Editing a nanobody against a Spo0A C-terminal domain protein

The target is a sporulation initiation factor Spo0A C-terminal domain-containing protein from Evtepia sp.

Target sequence: MGDTALIHEELQALGITPNYKGYQQAVCAIQLALEEESRLRNVTKEIYWVVADAMGCARSDIERNLRTLSLRAWRVNPLRLQEIAPYPLSAPPAASQRITILTTHIQRLRAREAVQA

Starting nanobody, numbered sequentially along the chain: QVQLVESGGGLVQAGGSLRLSCAASGSTSNIFAMGWYRQAPGKQRELVAVIVPFDITNYADSVEGRSTISSDNAKNTVYLQLSSLKPEDTAVYYCNAKQLGRGGSPPSYDYWGQGTQVTVSS

Computed backbone of the complex, before any changes:
Amino acid sequence: MGDTALIHEELQALGITPNYKGYQQAVCAIQLALEEESRLRNVTKEIYWVVADAMGCARSDIERNLRTLSLRAWRVNPLRLQEIAPYPLSAPPAASQRITILTTHIQRLRAREAVQA
Amino acid sequence: QVQLVESGGGLVQAGGSLRLSCAASGSTSNIFAMGWYRQAPGKQRELVAVIVPFDITNYADSVEGRSTISSDNAKNTVYLQLSSLKPEDTAVYYCNAKQLGRGGSPPSYDYWGQGTQVTVSS
């Protein structure tokens, strides 16, 4: 596997560490998106609300927490965000982009590893 | 679909401990979360503890520090260890599982066990 290690590595490279309230919510959201990529078509309902409900947290809390993480990442390492994003970023990632950027990046890394195997 | 069977409830003295178990059976693929909720007489059902993939957990404030949720994925079973039990922990404890919907539609399904009574006497 290795997806969990990659998720942690990339979050930390963006200045996001386990002490942030939304850290575990972000890890869970990325894992769900990796499990079923079609959920990225409606990230709020198919990922964020599923994660919030599963973890017993308010749906508004997950939105706020993930926004805090994206603002942190934008402030700390905007070049890394641009490097991994599949499109130009002119502002901090919006709600639909926040999890998608990392999910897509990790999918590309998995695809390279699968071809080499 | 998914059947949940709780066990481990009963009568215990204040300060004591209990270990609740919940076994999932049936079509258990894509279970995304399992956890425990409780309902005391005259109150709404409330979260106690939940576990999601890779041992990510969340606990209600009322049991933080006195409870541990864990899973045995090979057996599709989750456990809730409660310690330092108080009379206010008296409730029916329900196991819950959330299963991902195929293709995200619906986003998830909810399953509940029949509940197990926990009674804490002083």
């Amino acid at each position: 596997m290795g997806d969990t290690a990659l998720i942690h590595e990339e979050l930390q490279a963006l200045g996001i560490t386990p002490n942030y309230k939304g850290y575990q919510q972000a890890v869970c959201a990325i894992q769900l998106a990796l499990e079923e990529e079609s959920r990225l078509r409606n990230v709020t309902k198919e990922i964020y609300w599923v994660v919030a409900d599963a973890m017993g947290c308010a749906r508004s809390d997950i939105e706020r927490n993930l926004r805090t993480l994206s603002l942190r990442a934008w402030r700390v390492n905007p070049l890394r965000l641009q490097e991994i994003a599949p499109y130009p970023l002119s502002a901090p990632p919006a709600a639909s982009q926040r999890i998608t950027i990392l999910t897509t990046h990790i999918q590309r890394l998995r695809a390279r590893e699968a071809v080499q195997a | 679909q998914v059947q949940l069977v709780e066990s481990g409830g009963g009568l215990v003295q204040a300060g004591g401990s209990l270990r609740l178990s919940c076994a999932a059976s049936g079509s258990t693929s894509n279970i995304f979360a399992m956890g425990w909720y409780r309902q005391a007489p005259g109150k709404q059902r409330e979260l106690v503890a939940v576990i999601v993939p890779f041992d990510i957990t969340n606990y209600a404030d009322s049991v933080e520090g006195r409870s541990t949720i864990s899973s045995d994925n090979a057996k599709n079973t989750v456990y809730l260890q409660l310690s330092s039990l108080k009379p206010e922990d008296t409730a029916v404890y329900y196991c819950n599982a959330k299963q991902l919907g195929r293709g995200g539609s619906p986003p998830s399904y909810d399953y509940w066990g029949q509940g197990t009574q926990v009674t804490v006497s002083s």

Every structure and outcome here is a computed prediction, and none comes from a binding experiment.

What does Leu100Phe + Gly101Ser + Pro107Ile do in the binder's CDR3? Result: the mutant ranks far worse than the reference, meaning the best design so far, which for now is the starting nanobody. In the reference, Leu100 rests against the target's Leu32, while the backbones of Gly101 and Pro107 hydrogen-bond to the target's Arg39. The mutant cannot be placed reliably on the target, so there are no new contacts to read, and no single edit can be blamed.

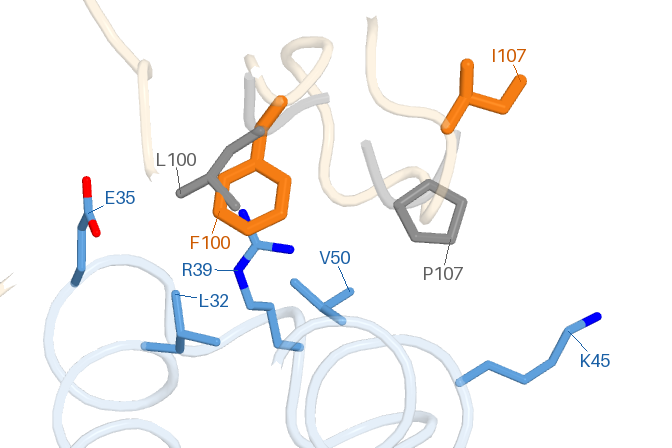
Leu100Phe and Pro107Ile near the target's Leu32, Arg39 and Val50, with old side chains gray, new ones orange and target residues blue. Only one of the repeated predictions is pictured each time, with dashes for its possible hydrogen bonds; the discussion ignores those that don't recur across predictions.

How does Phe54Tyr in CDR2 fare? Result: it ranks about level with the reference and is not kept. Either ring lies against the target's Gln31, and the added hydroxyl appears to contribute little.

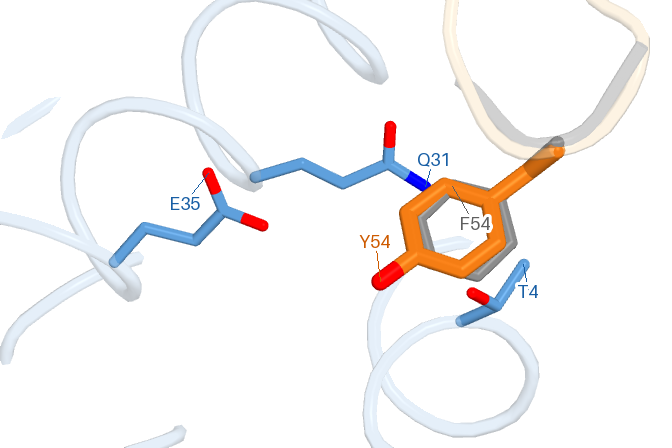
Phe54Tyr with the target's Thr4, Gln31 and Glu35.

What about its neighbor, with Pro53Asn? Result: this mutant ranks better and becomes the reference. Proline only grazes the target's Gln31, whereas asparagine sits against it and forms a hydrogen bond. Amide side chains can both donate and accept such bonds, so this pairing plausibly explains the gain. It comes even though the binder's Phe54 leaves Gln31 and its Phe32 leaves the target's Cys28.

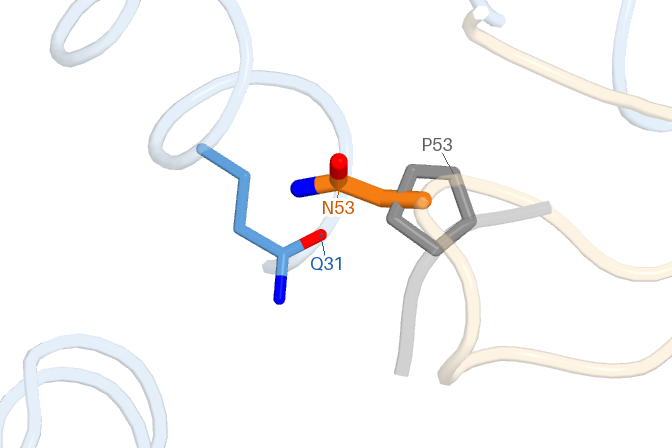
Pro53Asn with the target's Gln31.

What happens with Asn58Gly, at the end of CDR2? Result: it ranks far worse. Asn58 hydrogen-bonds to the backbone of the target's Met55, and glycine has no side chain to do that. The binder's Val50 also loses the target's Met55, Val52 loses the target's Ala54, and Gly103 loses its backbone bond to the target's Glu36. A new hydrogen bond from the binder's Asp55 to the target's Thr4 does not compensate. Asn58 seems to steady more than its own patch.

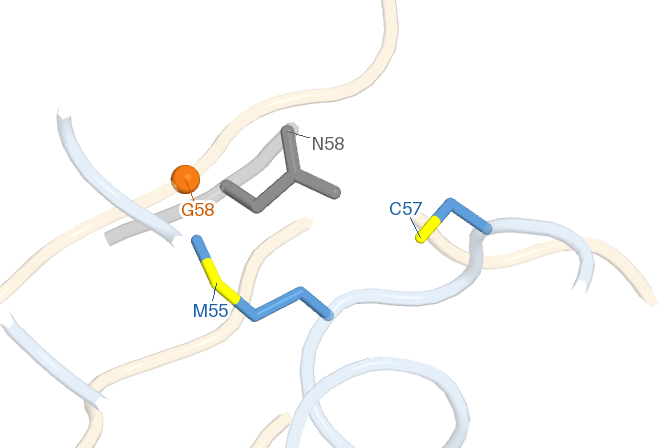
Asn58Gly with the target's Met55 and Cys57.

Where does Val50Leu, at the start of the binder's CDR2, land? Result: the mutant ranks far worse. The valine makes a nonpolar contact with the target's Met55, but with leucine no dependable complex emerges. Both residues are hydrophobic, so the likely trouble is that the longer side chain does not fit.

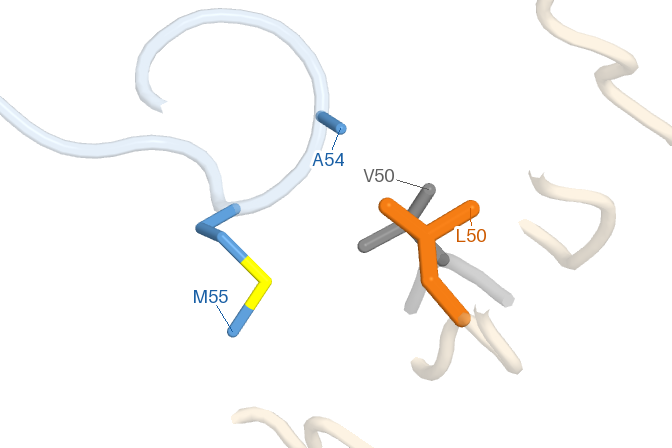
Val50Leu with the target's Ala54 and Met55.

How does Asn58Met compare with the reference? Result: it ranks worse. Methionine touches the target's Met55 but gives up the hydrogen bond to its backbone, and the binder's Gly103 and Pro107 lose their backbone bonds to the target's Glu36 and Arg39. Taken with the larger drop for glycine, this suggests that nonpolar contact only partly replaces asparagine's polar one.

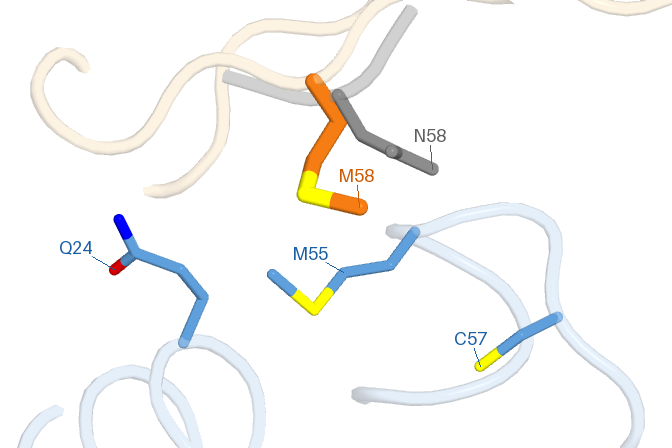
Asn58Met with the target's Gln24, Met55 and Cys57.

What does Phe32Tyr do in CDR1? Result: the design ranks far worse. The binder's Phe32 nestles among the target's Leu32, Val50, Val51 and Ala54, all nonpolar helix residues. The tyrosine version has no trustworthy placement. Its hydroxyl probably finds neither room nor a polar partner here, although the same swap is harmless at binder position 54.

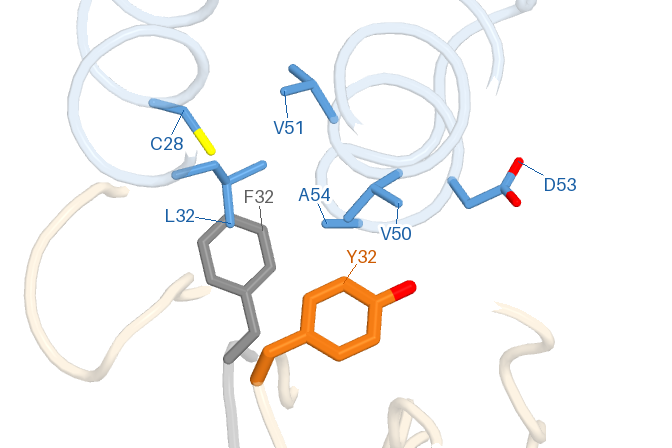
Phe32Tyr with the target's Leu32, Val50, Val51 and Ala54.

What comes of Leu100Gly in CDR3? Result: it ranks far worse than the reference. Glycine cannot reach the target's Leu32, and the nanobody settles in a different position. Its Ile56 and Asn58 now lean on the target's Met55, but Ala33 loses the target's Ala54, and the backbone bonds from Gly103 and Pro107 disappear. The leucine appears to help hold the whole binder in place.

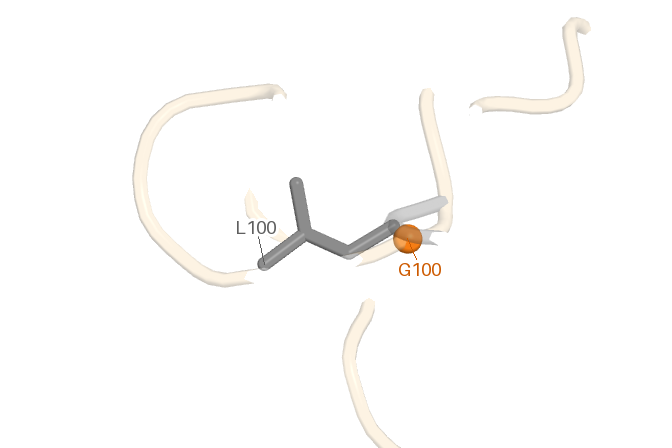
Leu100Gly, with the old binder laid onto the new pose and no target residue close enough to be drawn.

And Phe32Ser + Ile56Leu + Leu100Gly, spanning all the CDRs? Result: this combination ranks far worse. Neither Ser32 nor Gly100 keeps a lasting contact, so the target's Leu32 loses both of these hydrophobic partners, and the binder moves. Its Leu56 keeps the target's Val27 and Cys28 but trades Gln24 for Met55. Leu100Gly is very costly alone, so the mutant says little about the other edits.

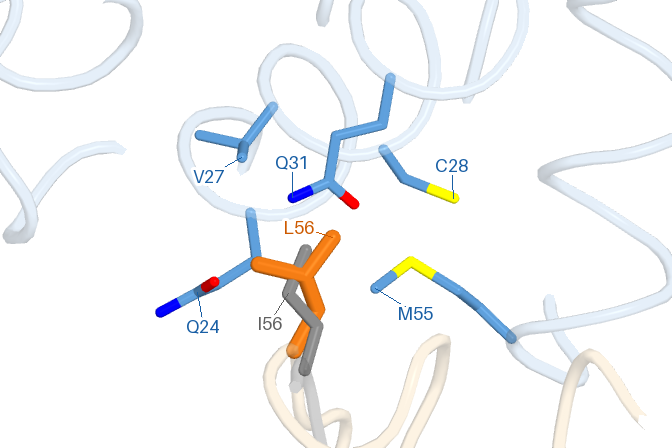
Ile56Leu with the target's Gln24, Val27, Cys28 and Met55.

How does CDR3 take Arg102Gly + Gly104Lys + Ser108Gly? Result: the mutant ranks worse. Binder position 102 skims the target's Glu36 before and after. Lys104 makes firmer contact with the target's Glu46 than glycine does, while Gly108 loses serine's faint touch on the target's Val50. The backbone bonds from the binder's Gly101, Gly103 and Pro107 to the target's Arg39 and Glu36 all vanish. An altered loop shape may be the cause, though the edits cannot be separated.

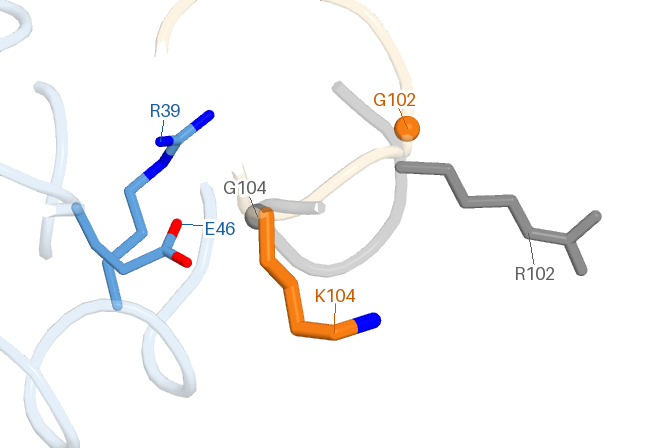
Gly104Lys and Arg102Gly with the target's Arg39 and Glu46.

What is the effect of Asn53Gln in CDR2? Result: the ranking is essentially unchanged, and Asn53 stays. The longer amide hydrogen-bonds to the target's Glu35 instead of Gln31. The binder's Phe32 also regains the target's Cys28, and Pro107 meets the target's Lys45. Either polar partner on this helical surface seems to serve about equally well.

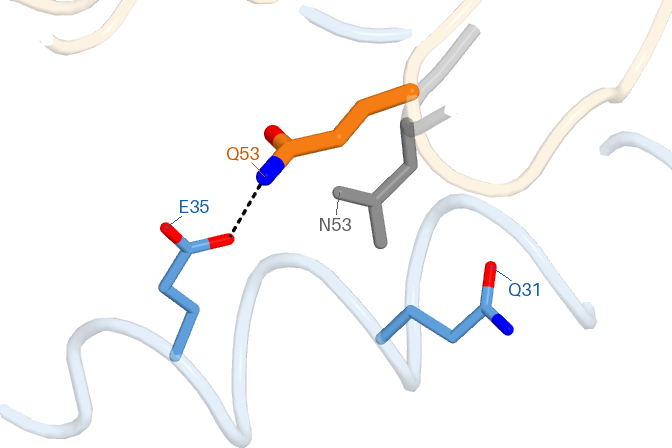
Asn53Gln with the target's Gln31 and Glu35.

How does Gly103Arg in CDR3 turn out? Result: it ranks about the same and is not carried forward. The glycine's backbone bond to the target's Glu36 is gone, and the arginine comes near the target's Arg41, another positive charge. Meanwhile the binder's Ser108 settles against the target's Val50. The changes may offset each other, or the Glu36 bond may simply matter little.

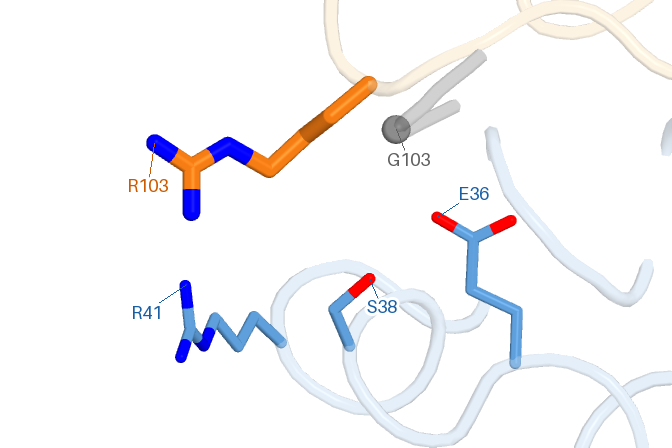
Gly103Arg with the target's Glu36, Ser38 and Arg41.

What does Leu100Lys do? Result: it ranks worse. The lysine forms a salt bridge with the target's Glu35 but abandons Leu32. The binder's Ile56 and Pro107 pick up the target's Met55 and Val50, respectively, yet Val52 loses the target's Cys28 and the CDR3 backbone bonds to the target's Arg39 break. Lysine costs less than glycine here, but a charge pair apparently cannot replace leucine's hydrophobic fit.

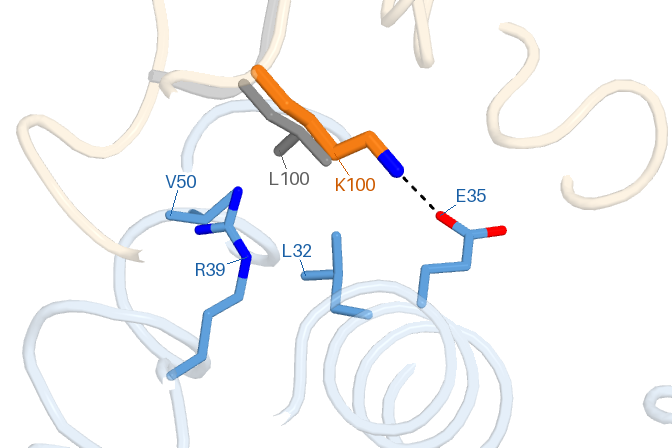
Leu100Lys with the target's Leu32, Glu35, Arg39 and Val50.

Where does Ala33Val + Gly103Arg + Gly104His, in CDR1 and CDR3, leave the design? Result: the mutant ranks far worse. The binder's Val33 touches the target's Ala54 just as alanine does, and neither Arg103 nor His104 holds on to the target. The binder's Pro107 gains the target's Val50, while Val52 loses the target's Cys28. Since Gly103Arg alone is neutral, suspicion falls on the other edits or on the combination.

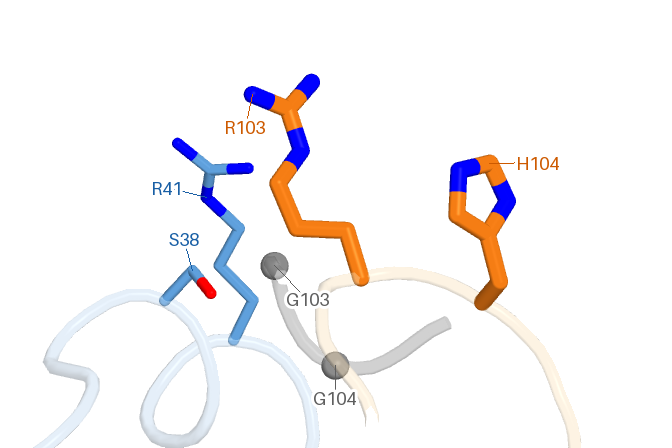
Gly104His and Gly103Arg near the target's Ser38 and Arg41, with the old binder laid onto the new pose.

What happens with Phe54Asn in CDR2? Result: the mutant ranks better and takes over as the reference. Neither residue has a stable contact with the target, and the only addition is distant, between the binder's Pro107 and the target's Lys45. The contacts do not really explain the gain. Replacing an idle hydrophobic ring with a small polar group may suit the loop.

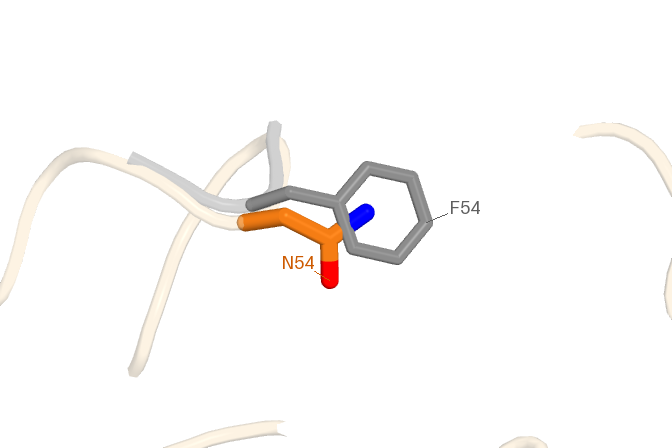
Phe54Asn, with no target residue close enough to be drawn.

How does Asp55Gly + Gly104Ser + Ser108Leu, in CDR2 and CDR3, fare? Result: it ranks better, and all three edits pass into the reference. Leu108 rests against the target's Val50, which serine only brushes, a sensible match of nonpolar side chains. Gly55 and Ser104 give up their predecessors' hydrogen bonds to the target's Gln31 and Glu36, respectively. The binder's Asn53 also releases Gln31, but Asn54 now lies against it and hydrogen-bonds to it. The binder's Val52 loses the target's Ala54 and Met55. With so much changing together, no one edit can take the credit.

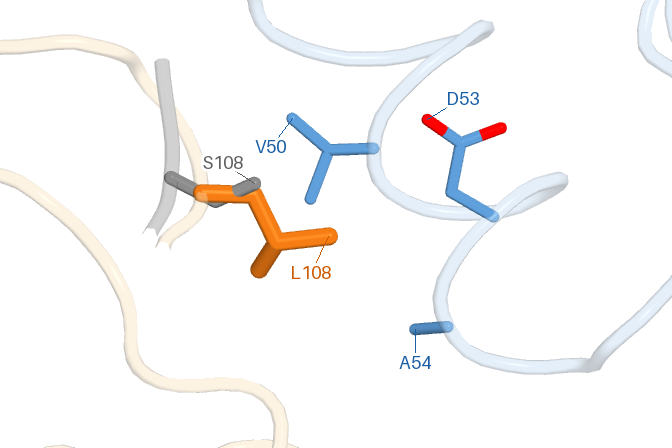
Ser108Leu with the target's Val50, Asp53 and Ala54.

What about Phe32Leu + Ile56Leu + Pro107Ile, one edit in each CDR? Result: this mutant ranks far worse. The binder's new Leu32 keeps the target's Ala54 but no longer reaches the target's Leu32 or Val50. Ile107 loses proline's contacts with the target's Glu46 and Val50, while Leu56 retains the target's Gln24 and Val27. The binder's Val52 and Leu100 also lose their partners. Thinner hydrophobic contact is a plausible cause, though it cannot be assigned to one edit.

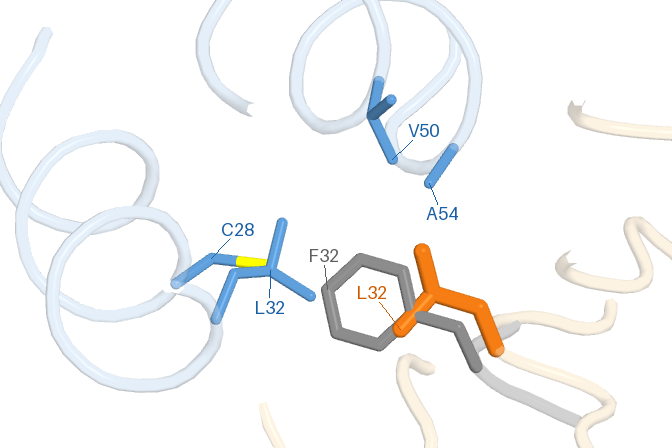
Phe32Leu with the target's Cys28, Leu32, Val50 and Ala54.

How does Asn54Arg + Ile56Leu + Lys98Ser, in CDR2 and CDR3, compare? Result: it ranks worse. Arg54 stays against the target's Gln31 but exchanges the hydrogen bond for a salt bridge with Glu35. Leu56 keeps the target's Val27 and swaps Gln24 for Cys28, which the binder's Phe32 also reaches. The short Ser98 retains the target's Ala54 but loses Asp53. Whatever the salt bridge contributes, it does not outweigh the rest.

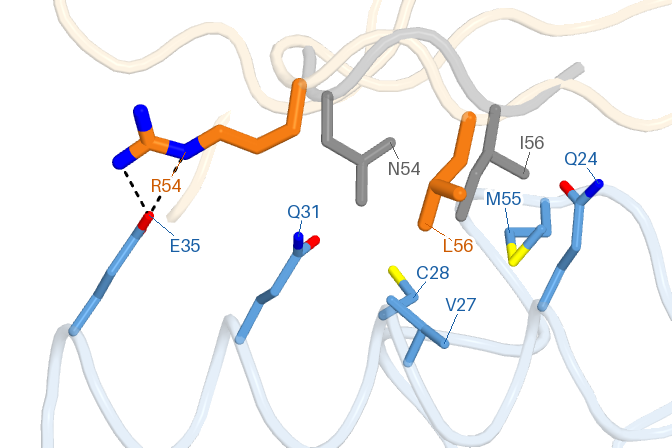
Ile56Leu and Asn54Arg with the target's Gln24, Val27, Cys28, Gln31 and Glu35.

What does Ile56Leu do on its own? Result: it ranks far worse, and the reference stands. Both residues touch the target's Gln24 and Val27, so the contacts offer no explanation. Isoleucine branches closer to the backbone, which may give a better fit or a steadier strand. This edit may have contributed to the losses of the combinations containing it, though its cost seems to depend on context, since the previous mutant falls less far.

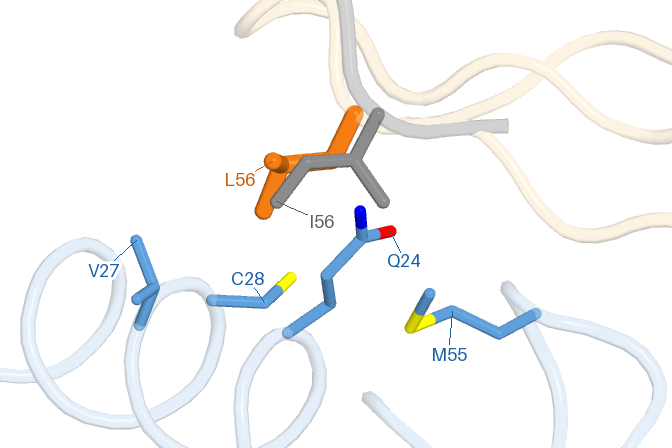
Ile56Leu with the target's Gln24, Val27, Cys28 and Met55.

The best design overall carries Pro53Asn + Phe54Asn + Asp55Gly + Gly104Ser + Ser108Leu. It ranks far better than the starting nanobody, and its interface is predicted with confidence.

Final sequence: QVQLVESGGGLVQAGGSLRLSCAASGSTSNIFAMGWYRQAPGKQRELVAVIVNNGITNYADSVEGRSTISSDNAKNTVYLQLSSLKPEDTAVYYCNAKQLGRGSSPPLYDYWGQGTQVTVSS

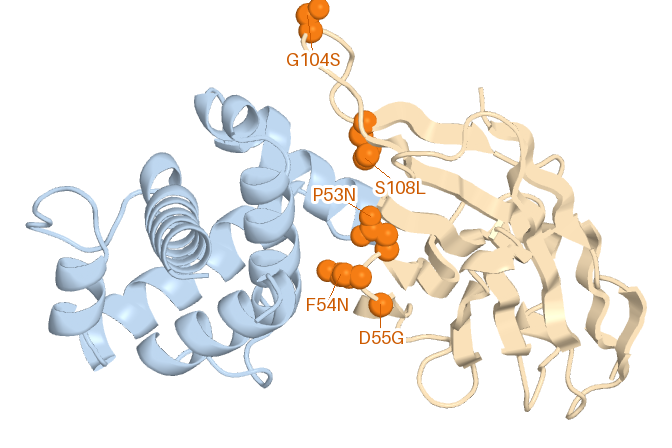
The whole final complex, with the target pale blue, the binder pale orange and side chains that differ from the start as orange spheres.

So what does this target want from a binder? The predictions favor closely fitted hydrophobic side chains against its helices. On the binder, that means phenylalanine at 32 for the target's Leu32, Val50 and Ala54, leucine at 100 for its Leu32, valine at 50 for its Met55, and isoleucine at 56 for its Gln24 and Val27. The binder's Ala33, Leu47, Val52, Lys98, Pro107 and Leu108 complete this surface, though none is tested by a single edit.

The favored polar contacts come from small amides. The binder's Asn58 bonds to the backbone of the target's Met55, and asparagines at binder positions 53 and 54 suit the area around the target's Gln31, with Asn54 making the bond in the final design. Glutamine at 53 and arginine at 103 are tolerated where tried, and the final design does without the early CDR3 backbone bonds.

The predictions argue against shortening the binder's Asn58 or Leu100, replacing the former's hydrogen bond with nonpolar contact, or trading the latter's hydrophobic contact for a salt bridge. They also disfavor swaps that look conservative at the main hydrophobic positions: Phe32Tyr, Val50Leu and Ile56Leu each rank far worse alone, which suggests that shape matters here as much as chemical class.